# Tuning a three-helix binder to a KfrA-domain protein

The target is a KfrA N-terminal DNA-binding domain-containing protein from an unclassified Methylobacterium, possibly just one domain of it. Every structure and outcome here comes from computation, and no affinity has been measured.

Target sequence: MDQIEKIMRDLTRDFEVERQASDTKQIPAPSLAGILRVIGSTDRQTTDSPPNHHATPQDWSDLIDRVRDAAHRVREAEAETQEQEIRVRELLDRVREDMTAAHERIRAAESHAKDIQTRSDALLKAADARVREAEERARTAEAWLSKISMTIAEEFSSKDEKRLTA

Starting design: SEMAEILISQLKRVYEIVREVKRVIRRHGHASHRQRRLLRKLKELLIYFYEVFKSMPNVDPRDERRIKRYIIAIASLLLA

In silico complex, binder last:
């Protein structure tokens, strides 16, 4: 199996599974869940000092700082995603324009080819008609030549015989 | 050849966008719902380009090889 055929079959299967799943899922309400995920991803180094009844003012200040940092990261990710969405939209628009232009060029080439075919057919029909006409004229001329030849033969041969017998 | 040049140009753009989206996802450690949606659209577009490629007659071997390389590279990133 060709490598490209295999990978594109896998991609198509992946796309269809994902599309069906997306069609049935509700889009969850965001932002707080996003913030909590970011906070969770940075907590590996801080699991030894979670807030509890022994928390110092510095422990709470550290937590507030981590929340602020997470909020900044979420806003940055959202801005980057928005930029990516704009670039994809522009790509899709450009693809649509290019494909429309390509289809117009294909349609024009097909129309031109059809026009050439039509004109060629007409020229061939006209040429055939001229050939048939010329063949008819040739047949008529040959028939007249045959008649003339026979008339000469009859008149010359007949006169010669009458003179000889005579 | 003109159609192949157009396809190669569009595949290059798709490749650059997929790389950028994947880079941002790696930096943040996860894919947002919006980013997963973008990747899904790019998968659909690549599938369309593959169908266009298959329908093209008499593609120069150099262009054919280049188109295949882009398609494989993009698909690999999208499946990763």
């Amino acid at each position: 199996m060709d490598q490209i055929e295999k990978i594109m079959r896998d991609l198509t299967r992946d796309f269809e599974v994902e599309r069906q799943a997306s069609d049935t899922k509700q889009i969850p309400a965001p932002s707080l869940a996003g913030i909590l995920r970011v906070i969770g991803s940075t907590d590996r180094q801080t699991t030894d000092s979670p807030p509890n009844h022994h928390a110092t003012p510095q422990d709470w200040s550290d937590l507030i700082d981590r929340v602020r940092d997470a909020a900044h990261r979420v806003r940055e990710a959202e801005a980057e995603t928005q930029e990516q969405e704009i670039r994809v939209r522009e790509l899709l628009d450009r693809v649509r324009e290019d494909m429309t232009a390509a289809h117009e060029r294909i349609r024009a080439a097909e129309s031109h080819a059809k026009d050439i075919q039509t004109r060629s057919d007409a020229l061939l029909k006209a040429a055939d008609a001229r050939v048939r006409e010329a063949e008819e004229r040739a047949r008529t001329a040959e028939a007249w030549l045959s008649k003339i030849s026979m008339t000469i033969a009859e008149e010359f041969s007949s006169k010669d015989e009458k003179r000889l017998t005579a | 050849s003109e159609m192949a040049e157009i396809l190669i140009s569009q595949l290059k753009r798709v490749y650059e966008i997929v790389r950028e989206v994947k880079r941002v996802i790696r930096r943040h450690g996860h894919a947002s719902h919006r980013q997963r949606r973008l990747l899904r659209k790019l998968k659909e577009l690549l599938i369309y380009f593959y169908e266009v490629f298959k329908s093209m007659p008499n593609v120069d071997p150099r262009d054919e090889r280049r188109i295949k390389r882009y398609i494989i590279a993009i698909a690999s990133l999208l499946l990763a």

The 80-residue binder has three helices that meet two helical stretches of the target. Helix 1 runs along the stretch from Ala77 to Arg105, helix 3 lies against the N-terminal stretch around Ile4 and Leu11, and helix 2 touches both. Each mutant is made from the best design so far and compared with it.

## Val24Lys/Leu79Tyr

If Val24Lys/Leu79Tyr were made, would binding suffer?

Result: Yes, it is predicted to suffer badly.

The binder's Val24, in helix 1, only grazes the target's Glu80 and Gln84, while Leu79, in helix 3, rests on Asp10, Leu11 and Asp14. The mutant has no reliable placement. Tyrosine may be too bulky here, but the lysine could also be responsible.

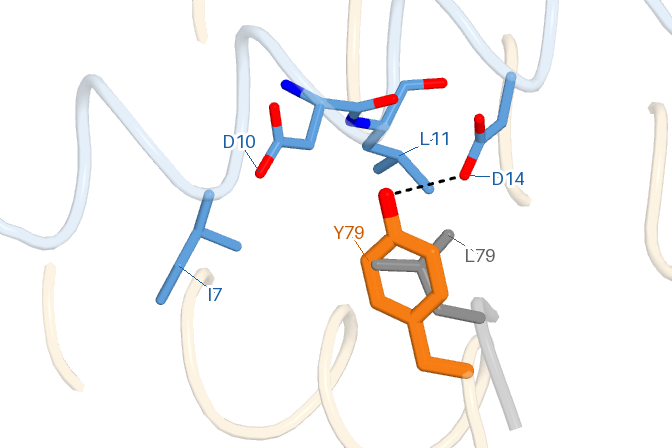
Leu79Tyr beside the target's Ile7, Asp10, Leu11 and Asp14, with the old side chain gray, the new one orange and target residues blue. The close-ups each come from a single predicted structure, whose polar contacts are dashed; the text follows the consensus of the predictions, so the two can differ.

## Ile17His/Lys68Tyr

Is Ile17His/Lys68Tyr something I'd regret ordering?

Result: Probably; predicted binding gets worse.

In helix 1, His17 keeps isoleucine's contacts with the target's Arg87, Val88 and Leu91, though a polar ring may suit that greasy patch less well. In helix 3, Tyr68 still touches the target's Ile4 but loses lysine's salt bridge to Asp2.

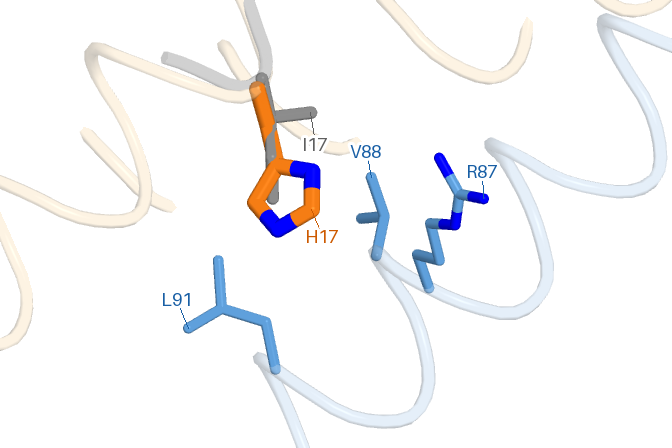
Ile17His with the target's Arg87, Val88 and Leu91.

## Tyr48Phe/Leu78Phe

Does Tyr48Phe/Leu78Phe weaken the interaction?

Result: Yes, the modelled interaction is far weaker.

The binder's Tyr48, in helix 2, brushes the target's Met99, and Leu78, in helix 3, sits against Leu11. No convincing complex emerges after the swap. Crowding by Phe78 is plausible, though the lost tyrosine hydroxyl is not tested separately.

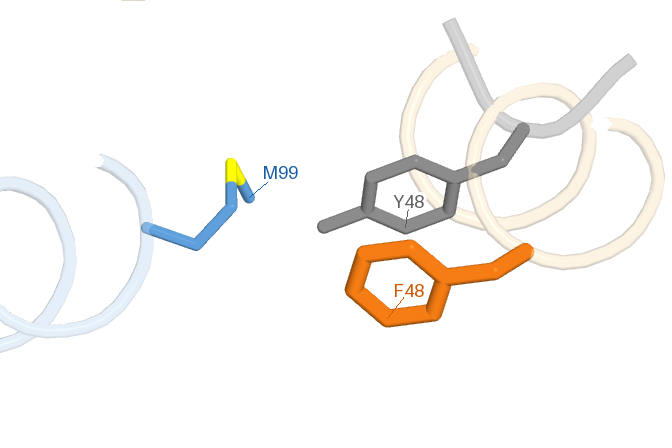
Tyr48Phe near the target's Met99.

## Glu2Asp/Arg34Ile/Leu46Phe

Which way does affinity move with Glu2Asp/Arg34Ile/Leu46Phe?

Result: Sharply downward, in the prediction.

The binder's Glu2 pairs with the target's Arg105, Arg34 touches Thr81 and pairs with Glu85, and Leu46 nestles against Met8 and Leu11. Shortening the acid, removing the base and enlarging the leucine together leave the binding mode uncertain, with no single culprit.

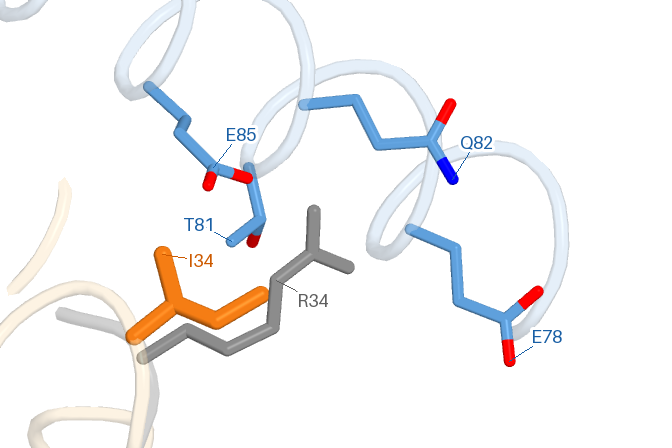
Arg34Ile with the target's Glu78, Thr81, Gln82 and Glu85.

## His33Arg/Glu44Gly

Would binding suffer with His33Arg/Glu44Gly?

Result: No, it is expected to hold steady.

Both positions are in helix 2. Arg33 trades histidine's contact with the target's Pro28 for Gln26 in the same loop, and Gly44 gives up most of glutamate's contact with Phe15. Neither original side chain seems essential, but with no gain, both stay.

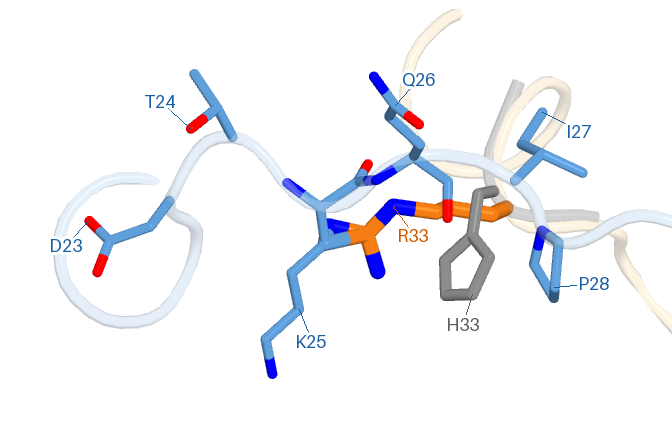
His33Arg beside the target's Asp23 to Pro28.

## Ile6Ala/Leu79Ile

Would I regret ordering Ile6Ala/Leu79Ile?

Result: Probably; computed binding declines.

Ala6, in helix 1, loses a faint contact with the target's Arg105. Ile79 keeps the target's Asp10 and Leu11 but no longer reaches Asp14, and the neighboring Leu78 comes off Leu11. Leucine's shape may fit better than a side chain that branches near the backbone, though Ala6 could contribute.

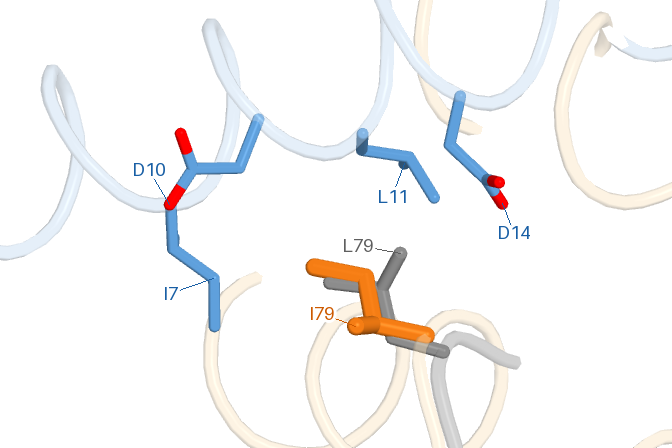
Leu79Ile with the target's Ile7, Asp10, Leu11 and Asp14.

## Glu44Lys/Tyr48Glu

Does Glu44Lys/Tyr48Glu loosen the interaction?

Result: No, the predicted interaction is essentially unaffected.

Lys44 lies against the target's Phe15 just as glutamate does, suggesting that charge matters little here. Glu48 drops tyrosine's light touch on Met99. A few contacts shift elsewhere, and the substitutions are not kept.

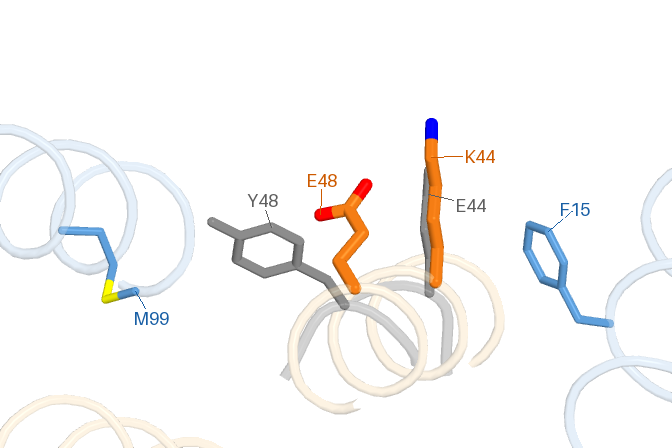
Glu44Lys/Tyr48Glu with the target's Phe15 and Met99.

## Arg36Lys/Lys68Gln

Where does affinity go with Arg36Lys/Lys68Gln?

Result: Nowhere; the computed affinity stays about level.

Lys36, in helix 2, loses arginine's marginal contact with the target's Glu18. Gln68 keeps the target's Ile4 but forfeits the Asp2 salt bridge. That bridge therefore looks dispensable, and its loss is an unlikely explanation for Ile17His/Lys68Tyr. The starting design remains the best design so far.

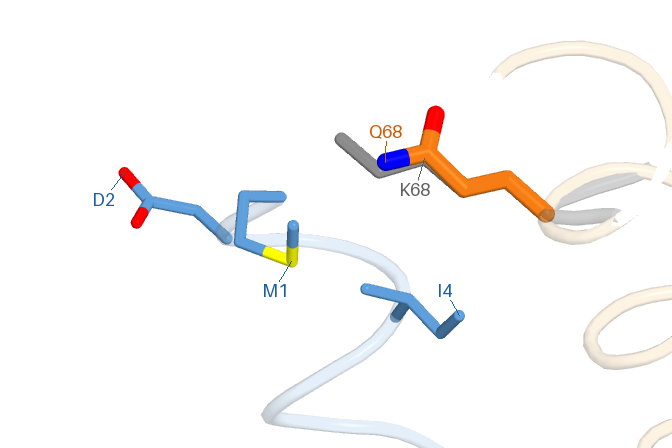
Lys68Gln with the target's Met1, Asp2 and Ile4.

## Val21Arg/Arg27Glu

If Val21Arg/Arg27Glu were made, would binding suffer?

Result: Yes, a large loss is predicted.

In helix 1, Val21 leans on the target's Gln84 and Arg27 forms a salt bridge with Glu80. The mutant cannot be placed with confidence. Glu27 would replace attraction with repulsion, and Arg21 would put a long, charged side chain in valine's compact spot, so either could hurt.

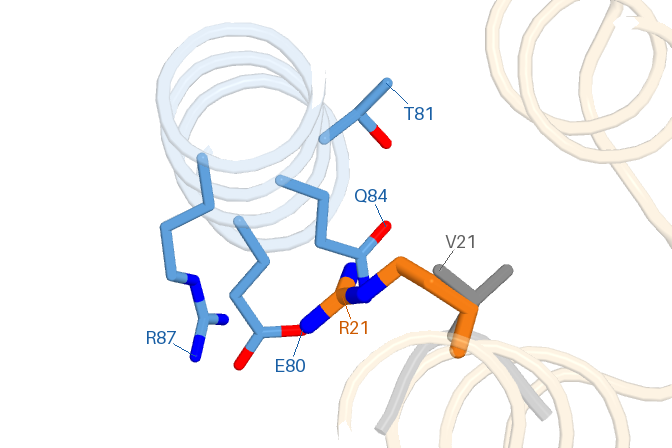
Val21Arg laid onto the earlier design's pose, with the target's Glu80, Thr81, Gln84 and Arg87.

## Ala75Lys/Leu79Glu

Is Ala75Lys/Leu79Glu an order I'd regret?

Result: Probably; modelled binding gets much worse.

The binder's Ala75 sits against the target's Ile7, a helical turn from where Leu79 covers Leu11. With both charged, no dependable pose appears. Burying charge on this nonpolar surface is likely costly, and Glu79 would also face the acidic Asp10 and Asp14.

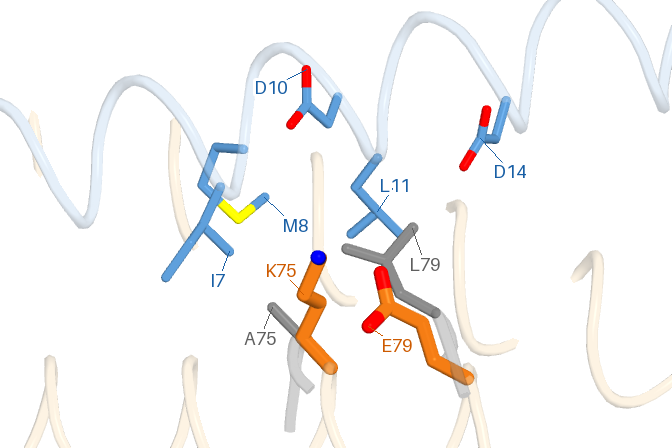
Ala75Lys/Leu79Glu with the target's Ile7, Met8, Asp10, Leu11 and Asp14.

## Arg13Ile/Tyr48Arg

Does Arg13Ile/Tyr48Arg weaken the interaction?

Result: Yes, severely, according to the prediction.

Arg13, in helix 1, lies along the target's Leu91 and Arg94, despite sharing the latter's charge. Removing that repulsion might sound helpful, yet the mutant finds no clear position. Isoleucine may lack the reach, or Arg48 may be unwelcome near the target's Met99.

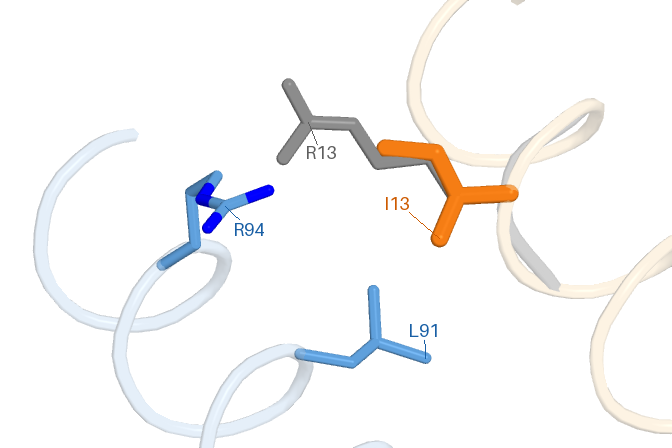
Arg13Ile laid onto the earlier design's pose, with the target's Leu91 and Arg94.

## Val21Ile/Ile72Met

Which way does affinity move with Val21Ile/Ile72Met?

Result: Upward, in the prediction.

Ile21 keeps valine's contact with the target's Gln84. Met72, in helix 3, retains the target's Gln3 and Ile4 but loses Ile7. Elsewhere, the binder's Val14 gains Leu91, while His28 leaves Ala77 and Gln35 leaves Thr81. These contacts do not clearly explain the gain, though a subtly better nonpolar fit might. This becomes the best design so far.

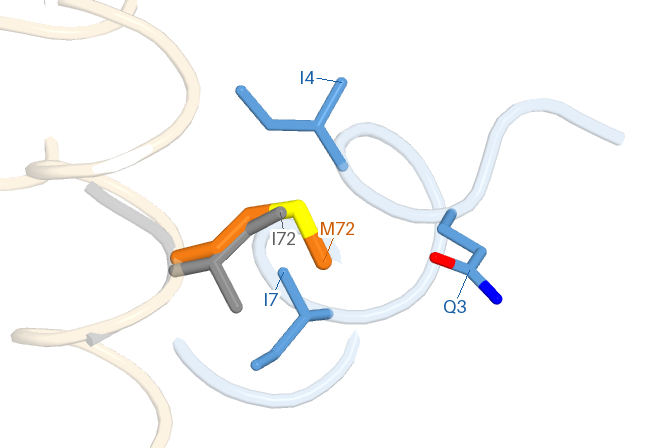
Ile72Met with the target's Gln3, Ile4 and Ile7.

## Arg40Met/Lys43Leu

Would binding suffer with Arg40Met/Lys43Leu?

Result: Yes, it is expected to drop steeply.

In helix 2, Arg40 contacts the target's Phe15, Glu18 and Arg19 and hydrogen-bonds to Ser22. Lys43 lies over Leu11 and Phe15 while forming salt bridges with Asp14 and Glu18. The mutant has no trustworthy pose, probably because nonpolar replacements cannot supply the positive tips this acidic patch accommodates.

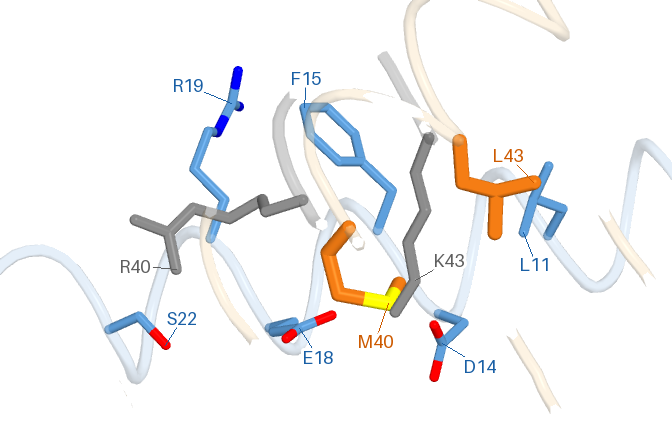
Arg40Met/Lys43Leu laid onto the earlier design's pose, with the target's Leu11, Asp14, Phe15, Glu18, Arg19 and Ser22.

## Met3Phe/Gln35Tyr/Arg37Tyr

Would I regret ordering Met3Phe/Gln35Tyr/Arg37Tyr?

Result: Probably; predicted binding is far worse.

Met3, in helix 1, rests on the target's Ala102. In helix 2, Gln35 now hydrogen-bonds to Gln84 and Arg37 skims Ile27. Replacing these flexible side chains with aromatic ones leaves the complex ill-defined, perhaps because one or more rigid rings cannot fit.

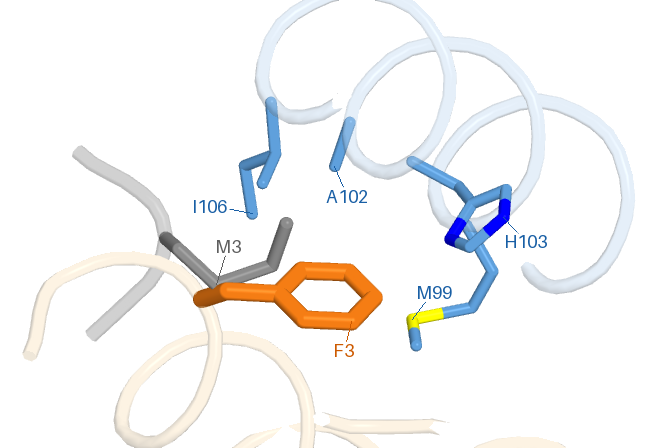
Met3Phe with the target's Met99, Ala102, His103 and Ile106.

## Glu2Ile/Ser9Arg/Val14Glu

Does Glu2Ile/Ser9Arg/Val14Glu weaken the interaction?

Result: No, the modelled interaction tightens.

All three sit in helix 1. Ile2 exchanges a salt bridge with the target's Arg105 for packing against it. Where serine makes no lasting contact, Arg9 forms a salt bridge with Asp98, although it also approaches the like-charged Arg94. Glu14 keeps valine's contact with Leu91.

Elsewhere, the binder's Val24 settles on Glu80 and Met72 reaches Ile7. The new bridge is an appealing explanation, but no mutant isolates it. All three substitutions join the best design so far.

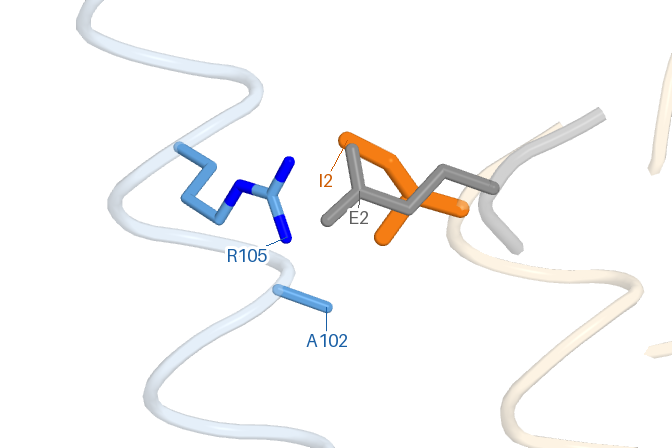
Glu2Ile with the target's Ala102 and Arg105.

## Ile17Gln/Arg34Tyr

Where does affinity go with Ile17Gln/Arg34Tyr?

Result: A long way down, as computed.

Gln17 keeps the target's Arg87 but loses Leu91, and Tyr34 keeps Thr81 but loses the Glu85 salt bridge. The binder shifts, and its Glu14 also comes off Leu91. Earlier mutants that made position 17 polar or removed Arg34 fared poorly too, suggesting both matter, although neither is ever changed alone.

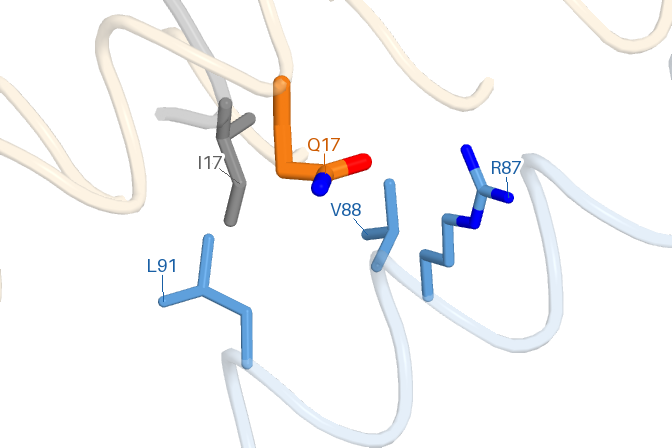
Ile17Gln with the target's Arg87, Val88 and Leu91.

## Gln10Leu/Ser76Ile

If Gln10Leu/Ser76Ile were made, would binding suffer?

Result: No, it is predicted to stay about the same.

Leu10, in helix 1, gives up a hydrogen bond to the target's Asp98, keeps Val95 and adds Arg94. Ile76, in helix 3, turns serine's glancing contact with Ile7 into proper packing. The gains may simply offset the lost bond, and the pair is not carried forward.

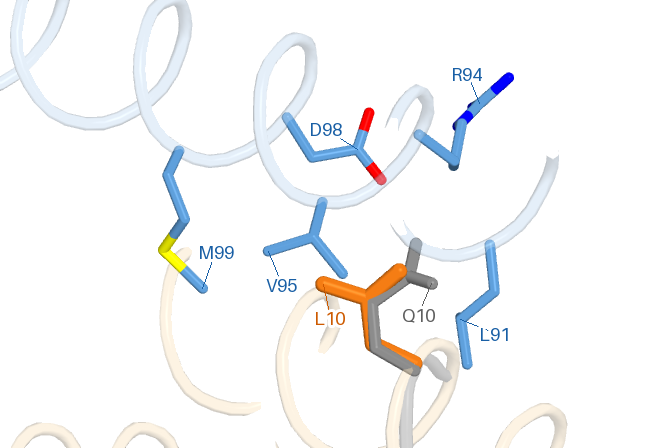
Gln10Leu with the target's Leu91, Arg94, Val95, Asp98 and Met99.

## The best design

The overall best carries Glu2Ile/Ser9Arg/Val14Glu/Val21Ile/Ile72Met. It is predicted to bind far better than the starting design, with a confidently modelled interface.

Final design: SIMAEILIRQLKREYEIVREIKRVIRRHGHASHRQRRLLRKLKELLIYFYEVFKSMPNVDPRDERRIKRYIMAIASLLLA

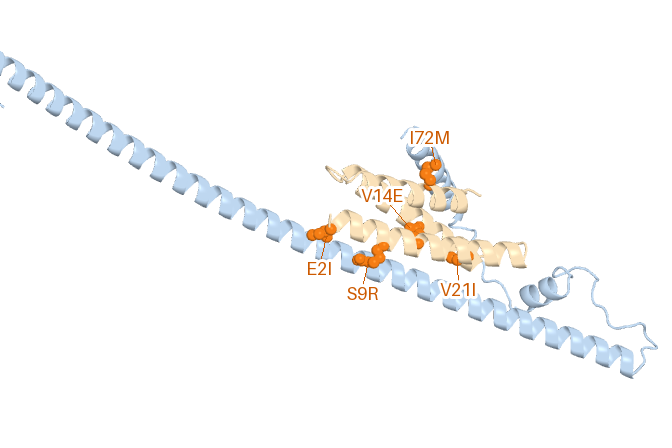
The final complex, with the target pale blue, the binder pale orange and side chains that differ from the start as orange spheres.

## What this target wants

The predictions favor nonpolar coverage of both target stretches, though substitutions always come in groups, so individual preferences are inferred. The binder's Leu46, Ile47, Tyr50, Ile71, Met72, Ala75, Leu78 and Leu79 cover the surface formed by the target's Ile4, Ile7, Met8, Leu11 and Phe15. On the other stretch, Met3, Ile17, Ile21, Leu38, Leu45 and Phe49 follow the target from Gln84 to Ala102. Leucine looks preferable at binder position 79, a small residue at 75, and aliphatic side chains at 17 and 21.

Around that core, the predictions favor long, positive side chains facing target acids: Lys43 with Asp14 and Glu18, Arg40 beside Glu18, Arg34 with Glu85, Arg27 with Glu80, and Arg9 with Asp98. Not every salt bridge is needed, since those from binder positions 2 and 68 can go, and positions 33, 36 and 44 also appear forgiving.

The predictions discourage new aromatic rings at closely packed positions such as 46, 78 and 79, charges at 75 and 79, polar residues at 17, and stripping the positive charges that face the target's acidic patches.